# Substitutions in an antibody Fv directed at a bacterial secondary thiamine-phosphate synthase enzyme

Target sequence: MLRQATQRLDIATQGRGLIAFTDSVRNWLHGEHFTTGLLTVFCRHTSASLLIQENADPDVCRDLIRFFDVIAPEDETRYIHRAEGPDDMPAHIRSALTATQLSIPIVEGRLVLGTWQGLYLFEHRRAPHRREIVLHVIGE

Starting Fv, numbered sequentially along each chain: VH: QVQLQESGPGLVKPSETLSLTCTVSGGSVRSAILSWIRQPPGKGLEWIGYIQTIGTENYNPSLRSRVTISVDTSKNQFSLKLSSVTAADTAVYYCAREYYGYSDDDPPEEIWGQGTMVTVSS VL: DIQMTQSPSSLSASVGDRVTITCQASQDVKKWLNWYQQKPGKAPKLLIYDASKLQTGVPSRFSGSGSGTDFTFTISSLQPEDIATYYCQQGNPGIYTFGLGTKVDIK

In silico complex, binder last:
């Protein structure tokens, strides 16, 4: 019969960057013993977002950060919304261009992530934050 | 190499709270499934419960009203409290850590502590 | 709460014998069943996980099979160092249950 489980992750960030959280999710699911199902990962923020991205070469993450620095720069002359500092509107743009949620199947007791796929929280603000990610699984 | 060591008083009076700590070295308490298991003298294994740093807690239904498991990431430790103990709670207490590595193809890492005897006696 | 019926409770066999231990779960536990070895005075050691998968460093004479409610653990050729008590353990949604154990001795 189908059942459900939920969990909340509280991830501390130290400025802009990609923070891997694959291990937290994988180990949580192993304790829940789903055989087949669907995991939804949801980021409860507008200035942080989610990616599934390469987990082997850190230069991939560095190049991604540099790319978003180019297309959503901290140039206050570009934005009408300026009340919350120079990195606020860029963070909203970067969040709008990336994912608020991820859907990952569970098959044969495992997330179907490829060998090189990691789950990342993409922090877009310069200051430290605590970010809430919600996990929801439905399956058997 | 991951190692686990139980610590705490070996003697506890009836009606008091049994309190044990498991210290993890060579690995982290983060993300892992952190369990307590006990074994009364000459008897089988009884799972007490587990905790994960993300907030998951699951307890043996027969003990749930008396048991609390907690984790301290700064000290890399996790702890057991069992309240209102009786002679029936006399047992060897084990802590255990189960961890699934970065690859789903790898077997689980599972390590137990050596166990510590706790006697409940006046 | 899931009950685990493990049998036999004890056995004696000669070196080289095939030894079989069974576990029956009161409910469907899918493949989520482990087998542990506990030598006297020591902590338990995981031998078999997910019903049939051999843990790292465990000799190939140990094996497991089954799914659902009926599970079997086999030592294909008993060795002197296999004197121990063996436990099955199920972990169906977040609640773990051990069998009562099977004490294995050498004749």
């Amino acid at each position: 019969m189908l059942r459900q489980a939920t969990q909340r992750l509280d991830i501390a960030t130290q400025g802009r960057g990609l923070i891997a959280f694959t291990d937290s999710v994988r180990n949580w699911l192993h304790g829940e013993h789903f055989t087949t199902g669907l995991l939804t990962v949801f980021c409860r923020h507008t200035s942080a977002s989610l990616l599934i991205q390469e987990n082997a070469d850190p230069d991939v993450c560095r190049d991604l950060i540099r790319f978003f620095d180019v297309i959503a720069p901290e140039d206050e002359t570009r934005y009408i919304h300026r009340a919350e500092g120079p990195d606020d509107m860029p963070a909203h743009i970067r969040s709008a261009l990336t994912a608020t949620q991820l859907s990952i199947p569970i098959v044969e007791g495992r997330l179907v992530l490829g060998t090189w796929q990691g789950l990342y929280l993409f922090e877009h603000r310069r200051a430290p934050h605590r970010r809430e990610i919600v996990l929801h699984v439905i399956g058997e | 190499q991951v190692q686990l060591q139980e610590s705490g008083p070996g003697l506890v009076k009836p009606s008091e709270t049994l309190s044990l700590t498991c210290t993890v070295s060579g690995g982290s308490v983060r993300s892992a499934i952190l369990s307590w298991i006990r074994q009364p003298p000459g008897k089988g294994l009884e799972w007490i419960g587990y905790i994960q740093t993300i907030g998951t807690e699951n307890y043996n239904p027969s003990l749930r009203s008396r048991v609390t498991i907690s984790v301290d990431t700064s000290k890399n430790q996790f702890s057991l409290k069992l309240s209102s103990v009786t002679a029936a709670d006399t047992a060897v207490y084990y802590c255990a850590r189960e961890y699934y590595g970065y690859s789903d193809d790898d077997p689980p890492e599972e390590i137990w502590g050596q166990g510590t005897m706790v006697t409940v006696s006046s | 709460d899931i009950q685990m019926t493990q049998s036999p409770s004890s056995l004696s066999a000669s070196v080289g014998d095939r030894v079989t231990i069974t576990c029956q779960a009161s409910q469907d536990v899918k493949k989520w069943l482990n087998w542990y070895q506990q030598k006297p005075g020591k902590a338990p050691k995981l031998l078999i996980y997910d019903a049939s998968k051999l843990q790292t460093g465990v000799p190939s004479r140990f094996s497991g099979s089954g799914s659902g409610t009926d599970f079997t653990f086999t030592i294909s050729s008993l060795q002197p160092e296999d004197i121990a008590t063996y436990y099955c353990q199920q972990g169906n949604p977040g609640i773990y249950t051990f069998g009562l154990g099977t004490k294995v001795d050498i004749k």

Every structure, outcome and statement about binding here comes from computational prediction rather than measurement.

## 1. VH S103->E + VL Y96->H

The predicted effect of VH S103->E + VL Y96->H is strongly negative. In the starting design, VH S103 in CDR-H3 only grazes target R26, as VL Y96 in CDR-L3 does target H33. The mutant cannot be placed reliably on the target, a loss that such faint contacts do not explain.

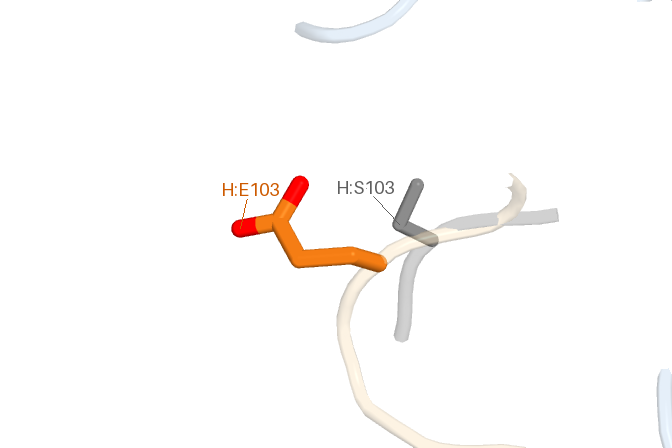
VH S103->E is overlaid on the earlier pose, with the old side chain gray and the new orange; target residues, blue in close-ups, are too distant to appear. The close-ups each come from a single predicted structure, whose polar contacts are dashed; some don't hold up in repeat predictions, and the text doesn't count them.

## 2. VH Y100->R + VL G91->L

VH Y100->R + VL G91->L has a large negative predicted effect. VH Y100 rests against target H30 and hydrogen-bonds through its backbone to target N27, while the VL G91 backbone bonds to target H33. No dependable pose remains. Arginine may be repelled by target R26, or leucine may crowd a close backbone approach.

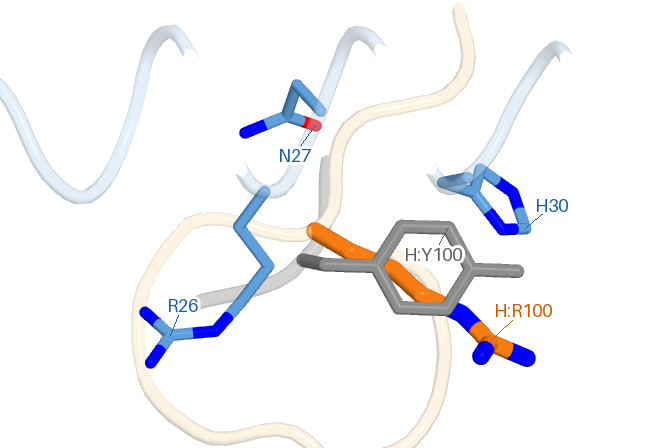
VH Y100->R is shown with target R26, N27 and H30.

## 3. VH Y100->W + VH D104->N

For VH Y100->W + VH D104->N, the predicted effect is positive, and this mutant becomes the running best. Tryptophan keeps the tyrosine's contacts and also reaches target R110, whose flat guanidinium group suits a broad aromatic ring. Asparagine trades the aspartate's salt bridge with target R26 for a hydrogen bond, stays against R110 and bonds to the target L111 backbone. VL K30 and VL W32 gain packing with target T35, although VL K31 now lies near the like-charged R110. Neither substitution can be credited alone.

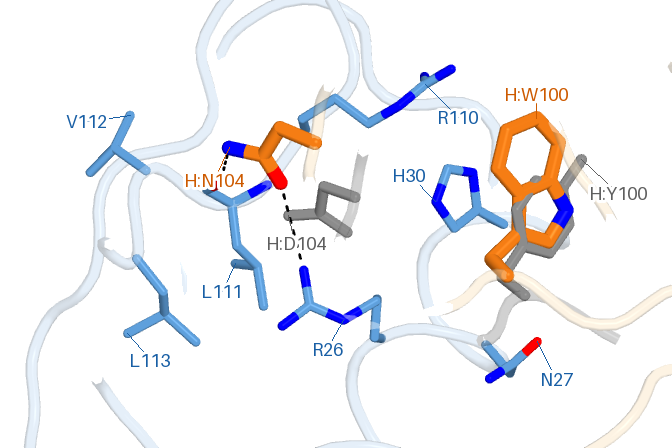
VH Y100->W + VH D104->N is shown with target R26, N27, H30, R110 and L111.

## 4. VH I54->F + VL K30->L

With VH I54->F + VL K30->L, the predicted effect is strongly negative. VH I54 in CDR-H2 nestles among target Q7, L9, S24 and W28, where a strand meets the helix, and VL K30 in CDR-L1 leans on target T35. The mutant's placement is uncertain. A rigid phenyl ring may not fit the isoleucine's niche, though the leucine could also be responsible.

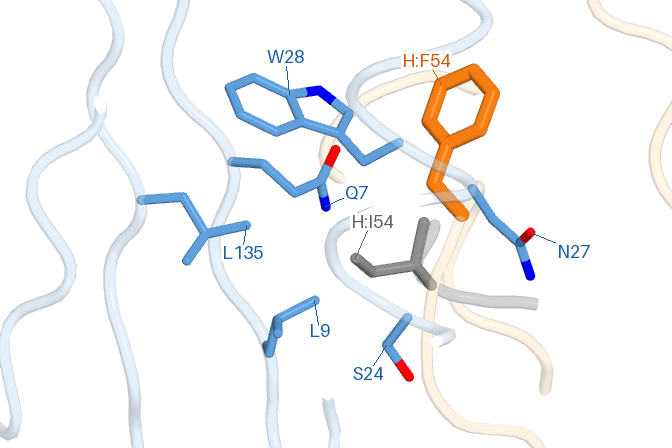
VH I54->F is shown with target Q7, L9, S24 and W28.

## 5. VH N104->W + VL W32->Q

VH N104->W + VL W32->Q is predicted to have a large negative effect. VH N104 hydrogen-bonds to target R26 and the L111 backbone. VL W32 covers target H33, T35 and G109 and bonds to the H33 backbone. No convincing complex forms, plausibly because a bulky ring enters a polar site while another site loses its broad packing surface.

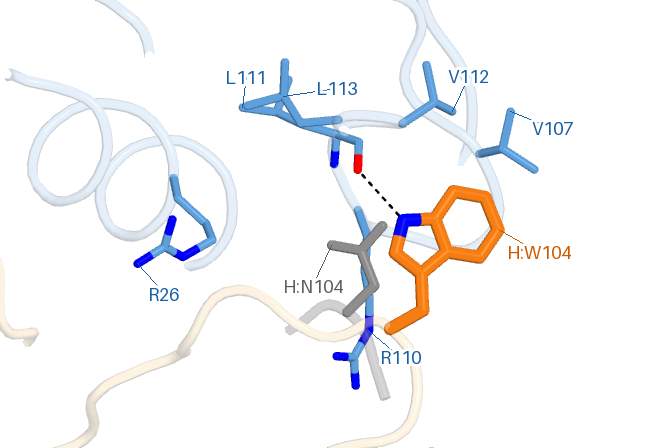
VH N104->W is shown with target R26, R110 and L111.

## 6. VH Y50->Q + VH W100->H

The pair VH Y50->Q + VH W100->H gives a strongly negative predicted effect. VH Y50 only brushes target G31, whereas VH W100 spans target H30 and R110. The model finds no trustworthy arrangement for the mutant. Histidine may be too small for that span, but the tyrosine's loss may matter too.

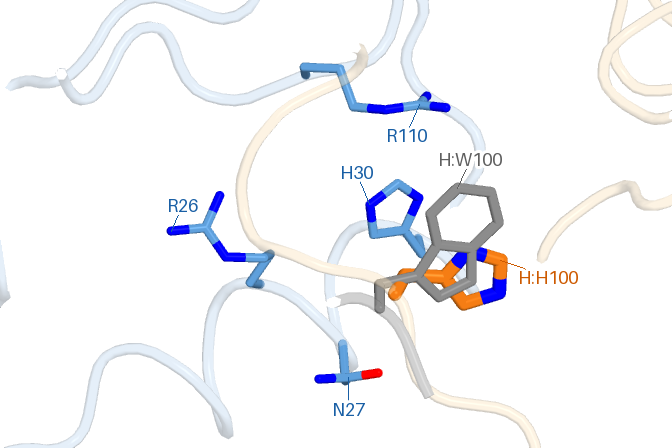
VH W100->H is overlaid on the earlier pose, with target R26, N27, H30 and R110.

## 7. VH Y99->N + VH W100->S

Substituting VH Y99->N + VH W100->S has a sharply negative predicted effect. VH Y99 lies along target D23 and N27 and hydrogen-bonds to D23, so with VH W100 it covers successive turns of the helix. The small polar replacements yield no reliable pose, suggesting that CDR-H3 needs aromatic surface here.

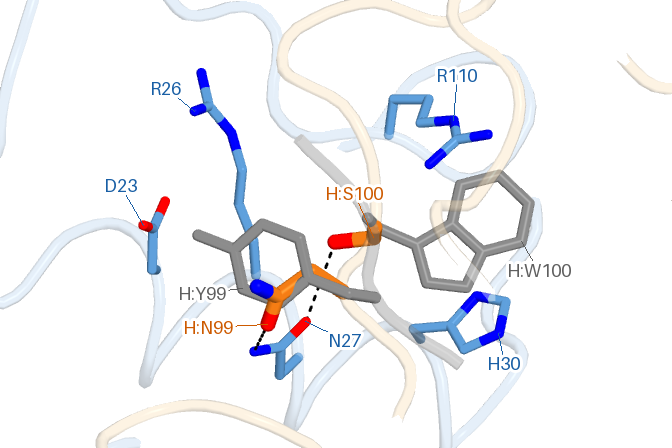
VH Y99->N + VH W100->S is shown with target D23, R26, N27, H30 and R110.

## 8. VH S31->D

The predicted effect of VH S31->D is strongly positive, making this mutant the running best. In CDR-H1, serine touches target D23 and hydrogen-bonds to target S24. Aspartate does both and also sits snugly against S24. A carboxylate is a good acceptor for a serine hydroxyl, which may help, but the contacts do not explain so large a gain, especially beside the acidic D23.

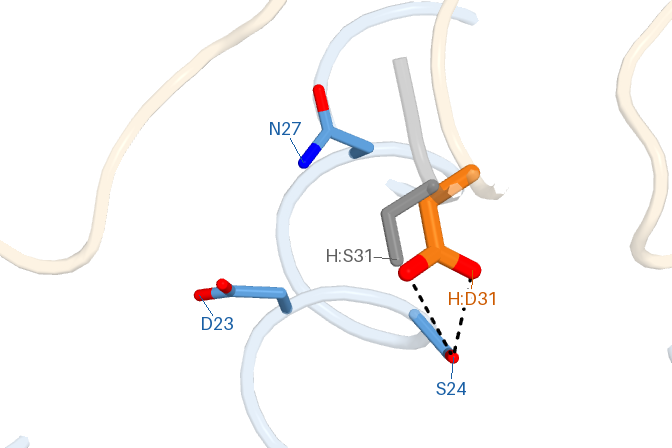
VH S31->D is shown with target D23, S24 and N27.

## 9. VH T56->V + VL K30->N

For VH T56->V + VL K30->N, the predicted effect is large and negative. VH T56 hydrogen-bonds to target Q7 and W28, which valine's side chain cannot do. The Fv adopts a different pose, with the valine just reaching target D10. VL residue 30 leaves target T35, and as asparagine it meets target A127 and bonds to H129 and the P128 backbone. Either substitution could drive the move.

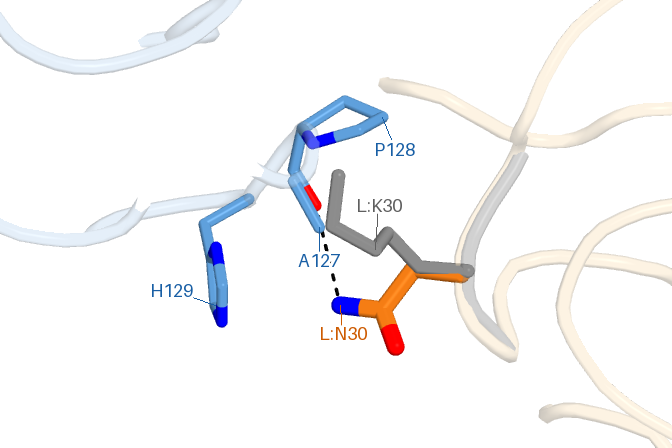
VL K30->N is shown with target A127, P128 and H129, the old binder overlaid on the new pose.

## 10. VH D31->H + VH W100->Y

VH D31->H + VH W100->Y produces a strongly negative predicted effect. Histidine reproduces the aspartate's contacts with target D23 and S24. Tyrosine adds a hydrogen bond to target H30 but no longer reaches R110. Elsewhere, VH Y102 gains target T22, VH Y50 loses its bond to the target G31 backbone, and VL P93 leaves target R3. The carboxylate, the larger ring or both may be missed.

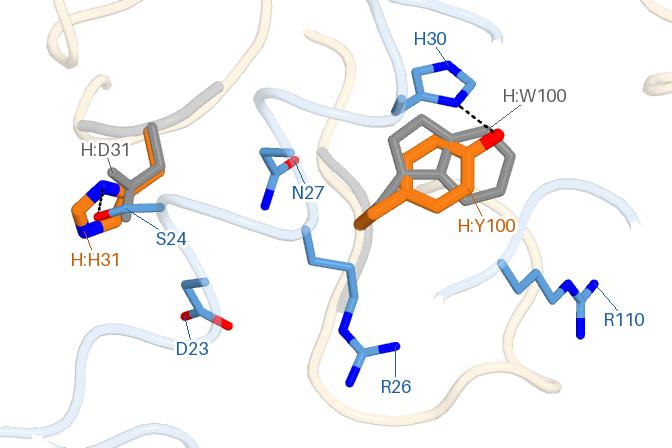
VH D31->H + VH W100->Y is shown with target D23, S24, R26, N27, H30 and R110.

## 11. VH T56->S + VL K31->I

With VH T56->S + VL K31->I, the predicted effect is positive, and both substitutions enter the running best. Serine gives up the threonine's bonds to target Q7 and W28 and only skims them, but the VH I54 backbone now bonds to Q7 and VH Y50 settles against target G31. Isoleucine, lightly touching target T35 and E108, loses the lysine's bond to the E108 backbone but removes a positive charge near target R110. Less repulsion and a closer-seated CDR-H2 are both plausible causes.

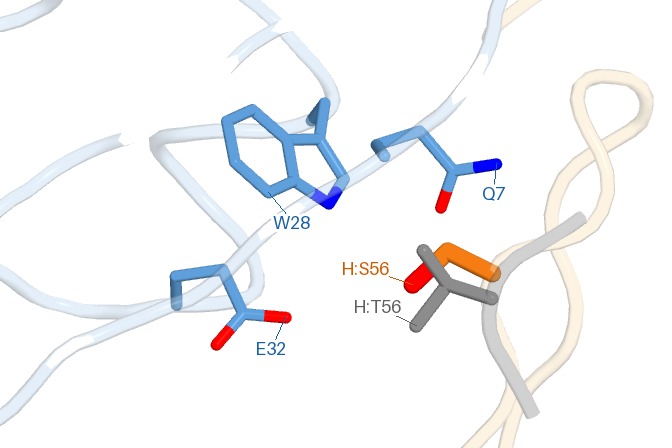
VH T56->S is shown with target Q7, W28 and E32.

## 12. VH A32->N + VH N104->Q

The predicted effect is strongly negative for VH A32->N + VH N104->Q. VH residue 32 stays at the fringe of target N27. Glutamine remains against target R110 but loses the asparagine's bond to the L111 backbone, perhaps because its amide extends too far. VH Y50 and VH Y99 lose packing with target G31 and N27, respectively, and new contacts with target N27, H30 and E140 do not compensate.

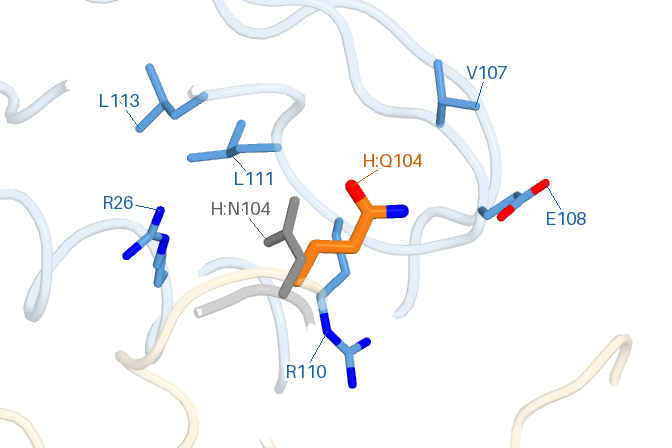
VH N104->Q is shown with target R26, R110 and L111.

## 13. VH S56->G

Alone, VH S56->G has a negative predicted effect. Serine's light touch on target Q7, W28 and E32 gives way to a backbone hydrogen bond to Q7, and VH I54 gains target S24. However, VL K30 and VL W32 lose their packing with target T35, although the tryptophan now hydrogen-bonds to it. Glycine may loosen CDR-H2 and subtly shift the Fv.

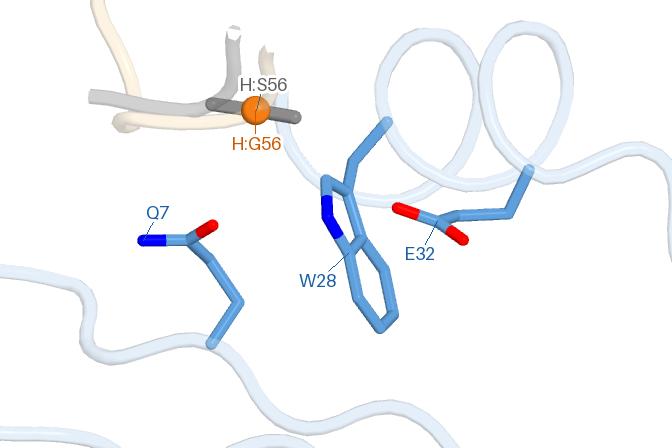
VH S56->G is shown with target Q7, W28 and E32.

## 14. VL G94->E

VL G94->E carries a large negative predicted effect. This CDR-L3 glycine lies at the edge of target G31, E32 and H33, whereas glutamate makes no lasting contact. VH Y50 also loses its packing with G31, while VL K30 gains target E140. Repulsion from E32, or a loop shape that requires glycine, could account for the result.

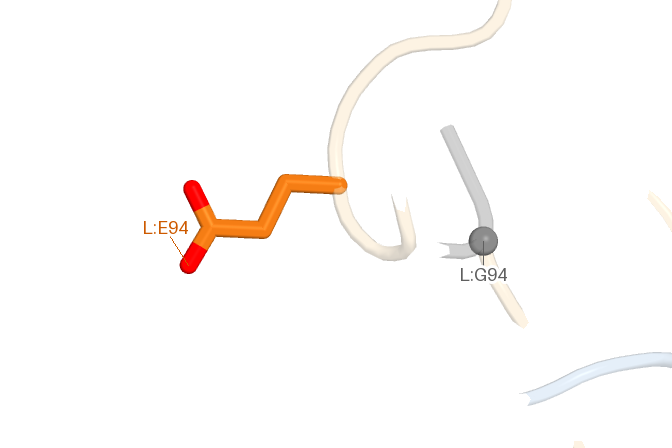
VL G94->E is shown with the old binder overlaid on the new pose, and no target residue is near enough to draw.

## 15. VH S56->T + VH N104->D

Restoring the starting residues with VH S56->T + VH N104->D has a negative predicted effect. Threonine recovers its bonds to target Q7 and W28. Aspartate keeps the bond to the target L111 backbone, regains the R26 salt bridge and adds a backbone bond to R110. Only VH Y50's packing with target G31 is lost, so the contacts explain the decline poorly.

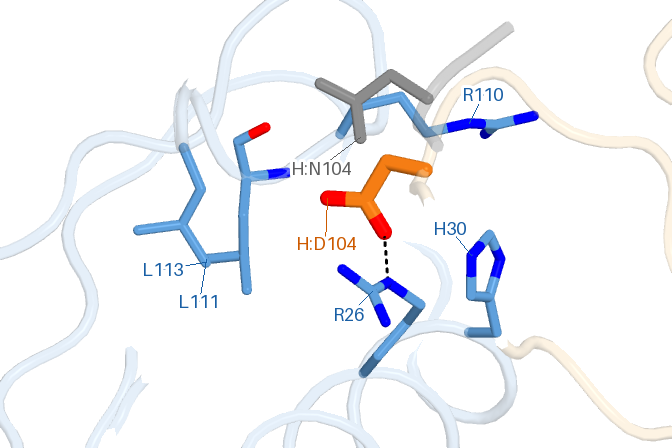
VH N104->D is shown with target R26, R110 and L111.

## 16. VH S56->G + VH Y102->M

For VH S56->G + VH Y102->M, the predicted effect is negative. Methionine preserves the tyrosine's backbone bond to target R26, and glycine retains only a trace of serine's contact, at target Q7. The VL packing with target T35 disappears as it does with glycine alone, so the methionine need not be the cause.

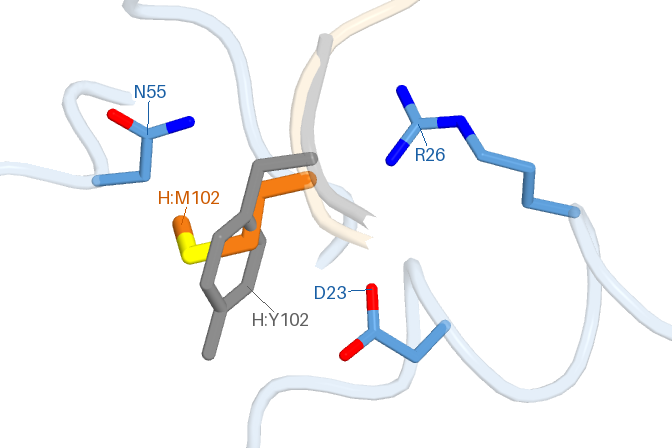
VH Y102->M is shown with target D23, R26 and N55.

## The best design and what the target favors

The best design is mutant 11, which carries VH S31->D + VH T56->S + VH Y100->W + VH D104->N + VL K31->I. Together these have a strongly positive predicted effect relative to the start, and the interface is modelled with confidence.

Final sequence: VH: QVQLQESGPGLVKPSETLSLTCTVSGGSVRDAILSWIRQPPGKGLEWIGYIQTIGSENYNPSLRSRVTISVDTSKNQFSLKLSSVTAADTAVYYCAREYWGYSNDDPPEEIWGQGTMVTVSS VL: DIQMTQSPSSLSASVGDRVTITCQASQDVKIWLNWYQQKPGKAPKLLIYDASKLQTGVPSRFSGSGSGTDFTFTISSLQPEDIATYYCQQGNPGIYTFGLGTKVDIK

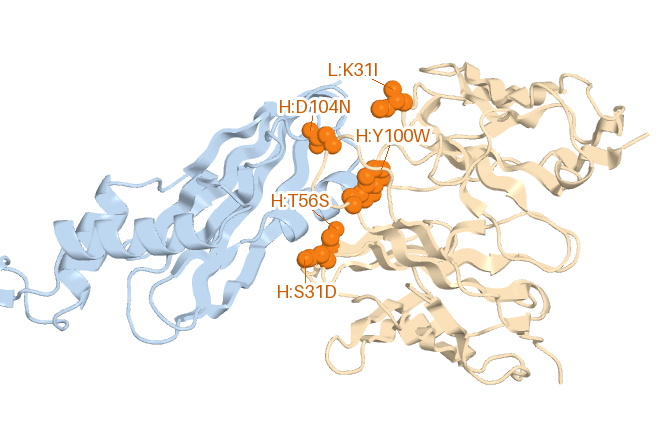
The final complex shows the target in pale blue, the binder in pale orange and the changed side chains as orange spheres.

The predictions favor an interface centered on the target helix from D23 to E32. Aspartate at VH 31, beside target D23 and S24, is the only gain isolated by a single substitution. Aromatic VH Y99 and VH W100 cover the helix, with the tryptophan extending to target R110, while the backbone of VH 100 to 102 bonds to target N27 and R26. VH I33, VH Y50 and VH Q52 add contacts along the same helix.

On one flank, target Q7, L9 and W28 appear to suit an aliphatic VH I54, with serine preferred to glycine at VH 56. On the other, the predictions favor a short amide at VH 104 for the target L111 backbone, a broad VL W32 over target H33, T35 and G109, and glycine at VL 91 and 94. Near target R110, VL D50 forms a salt bridge and a neutral VL 31 avoids repulsion, although VL K53 remains close.

The predictions disfavor glutamate at VL 94 and, on the less direct evidence of paired substitutions, smaller residues at the aromatic positions and larger ones at VH 54 or 104. Added hydrogen bonds or salt bridges do not by themselves improve predicted binding, as several mutants gain them while losing packing with target G31 or T35.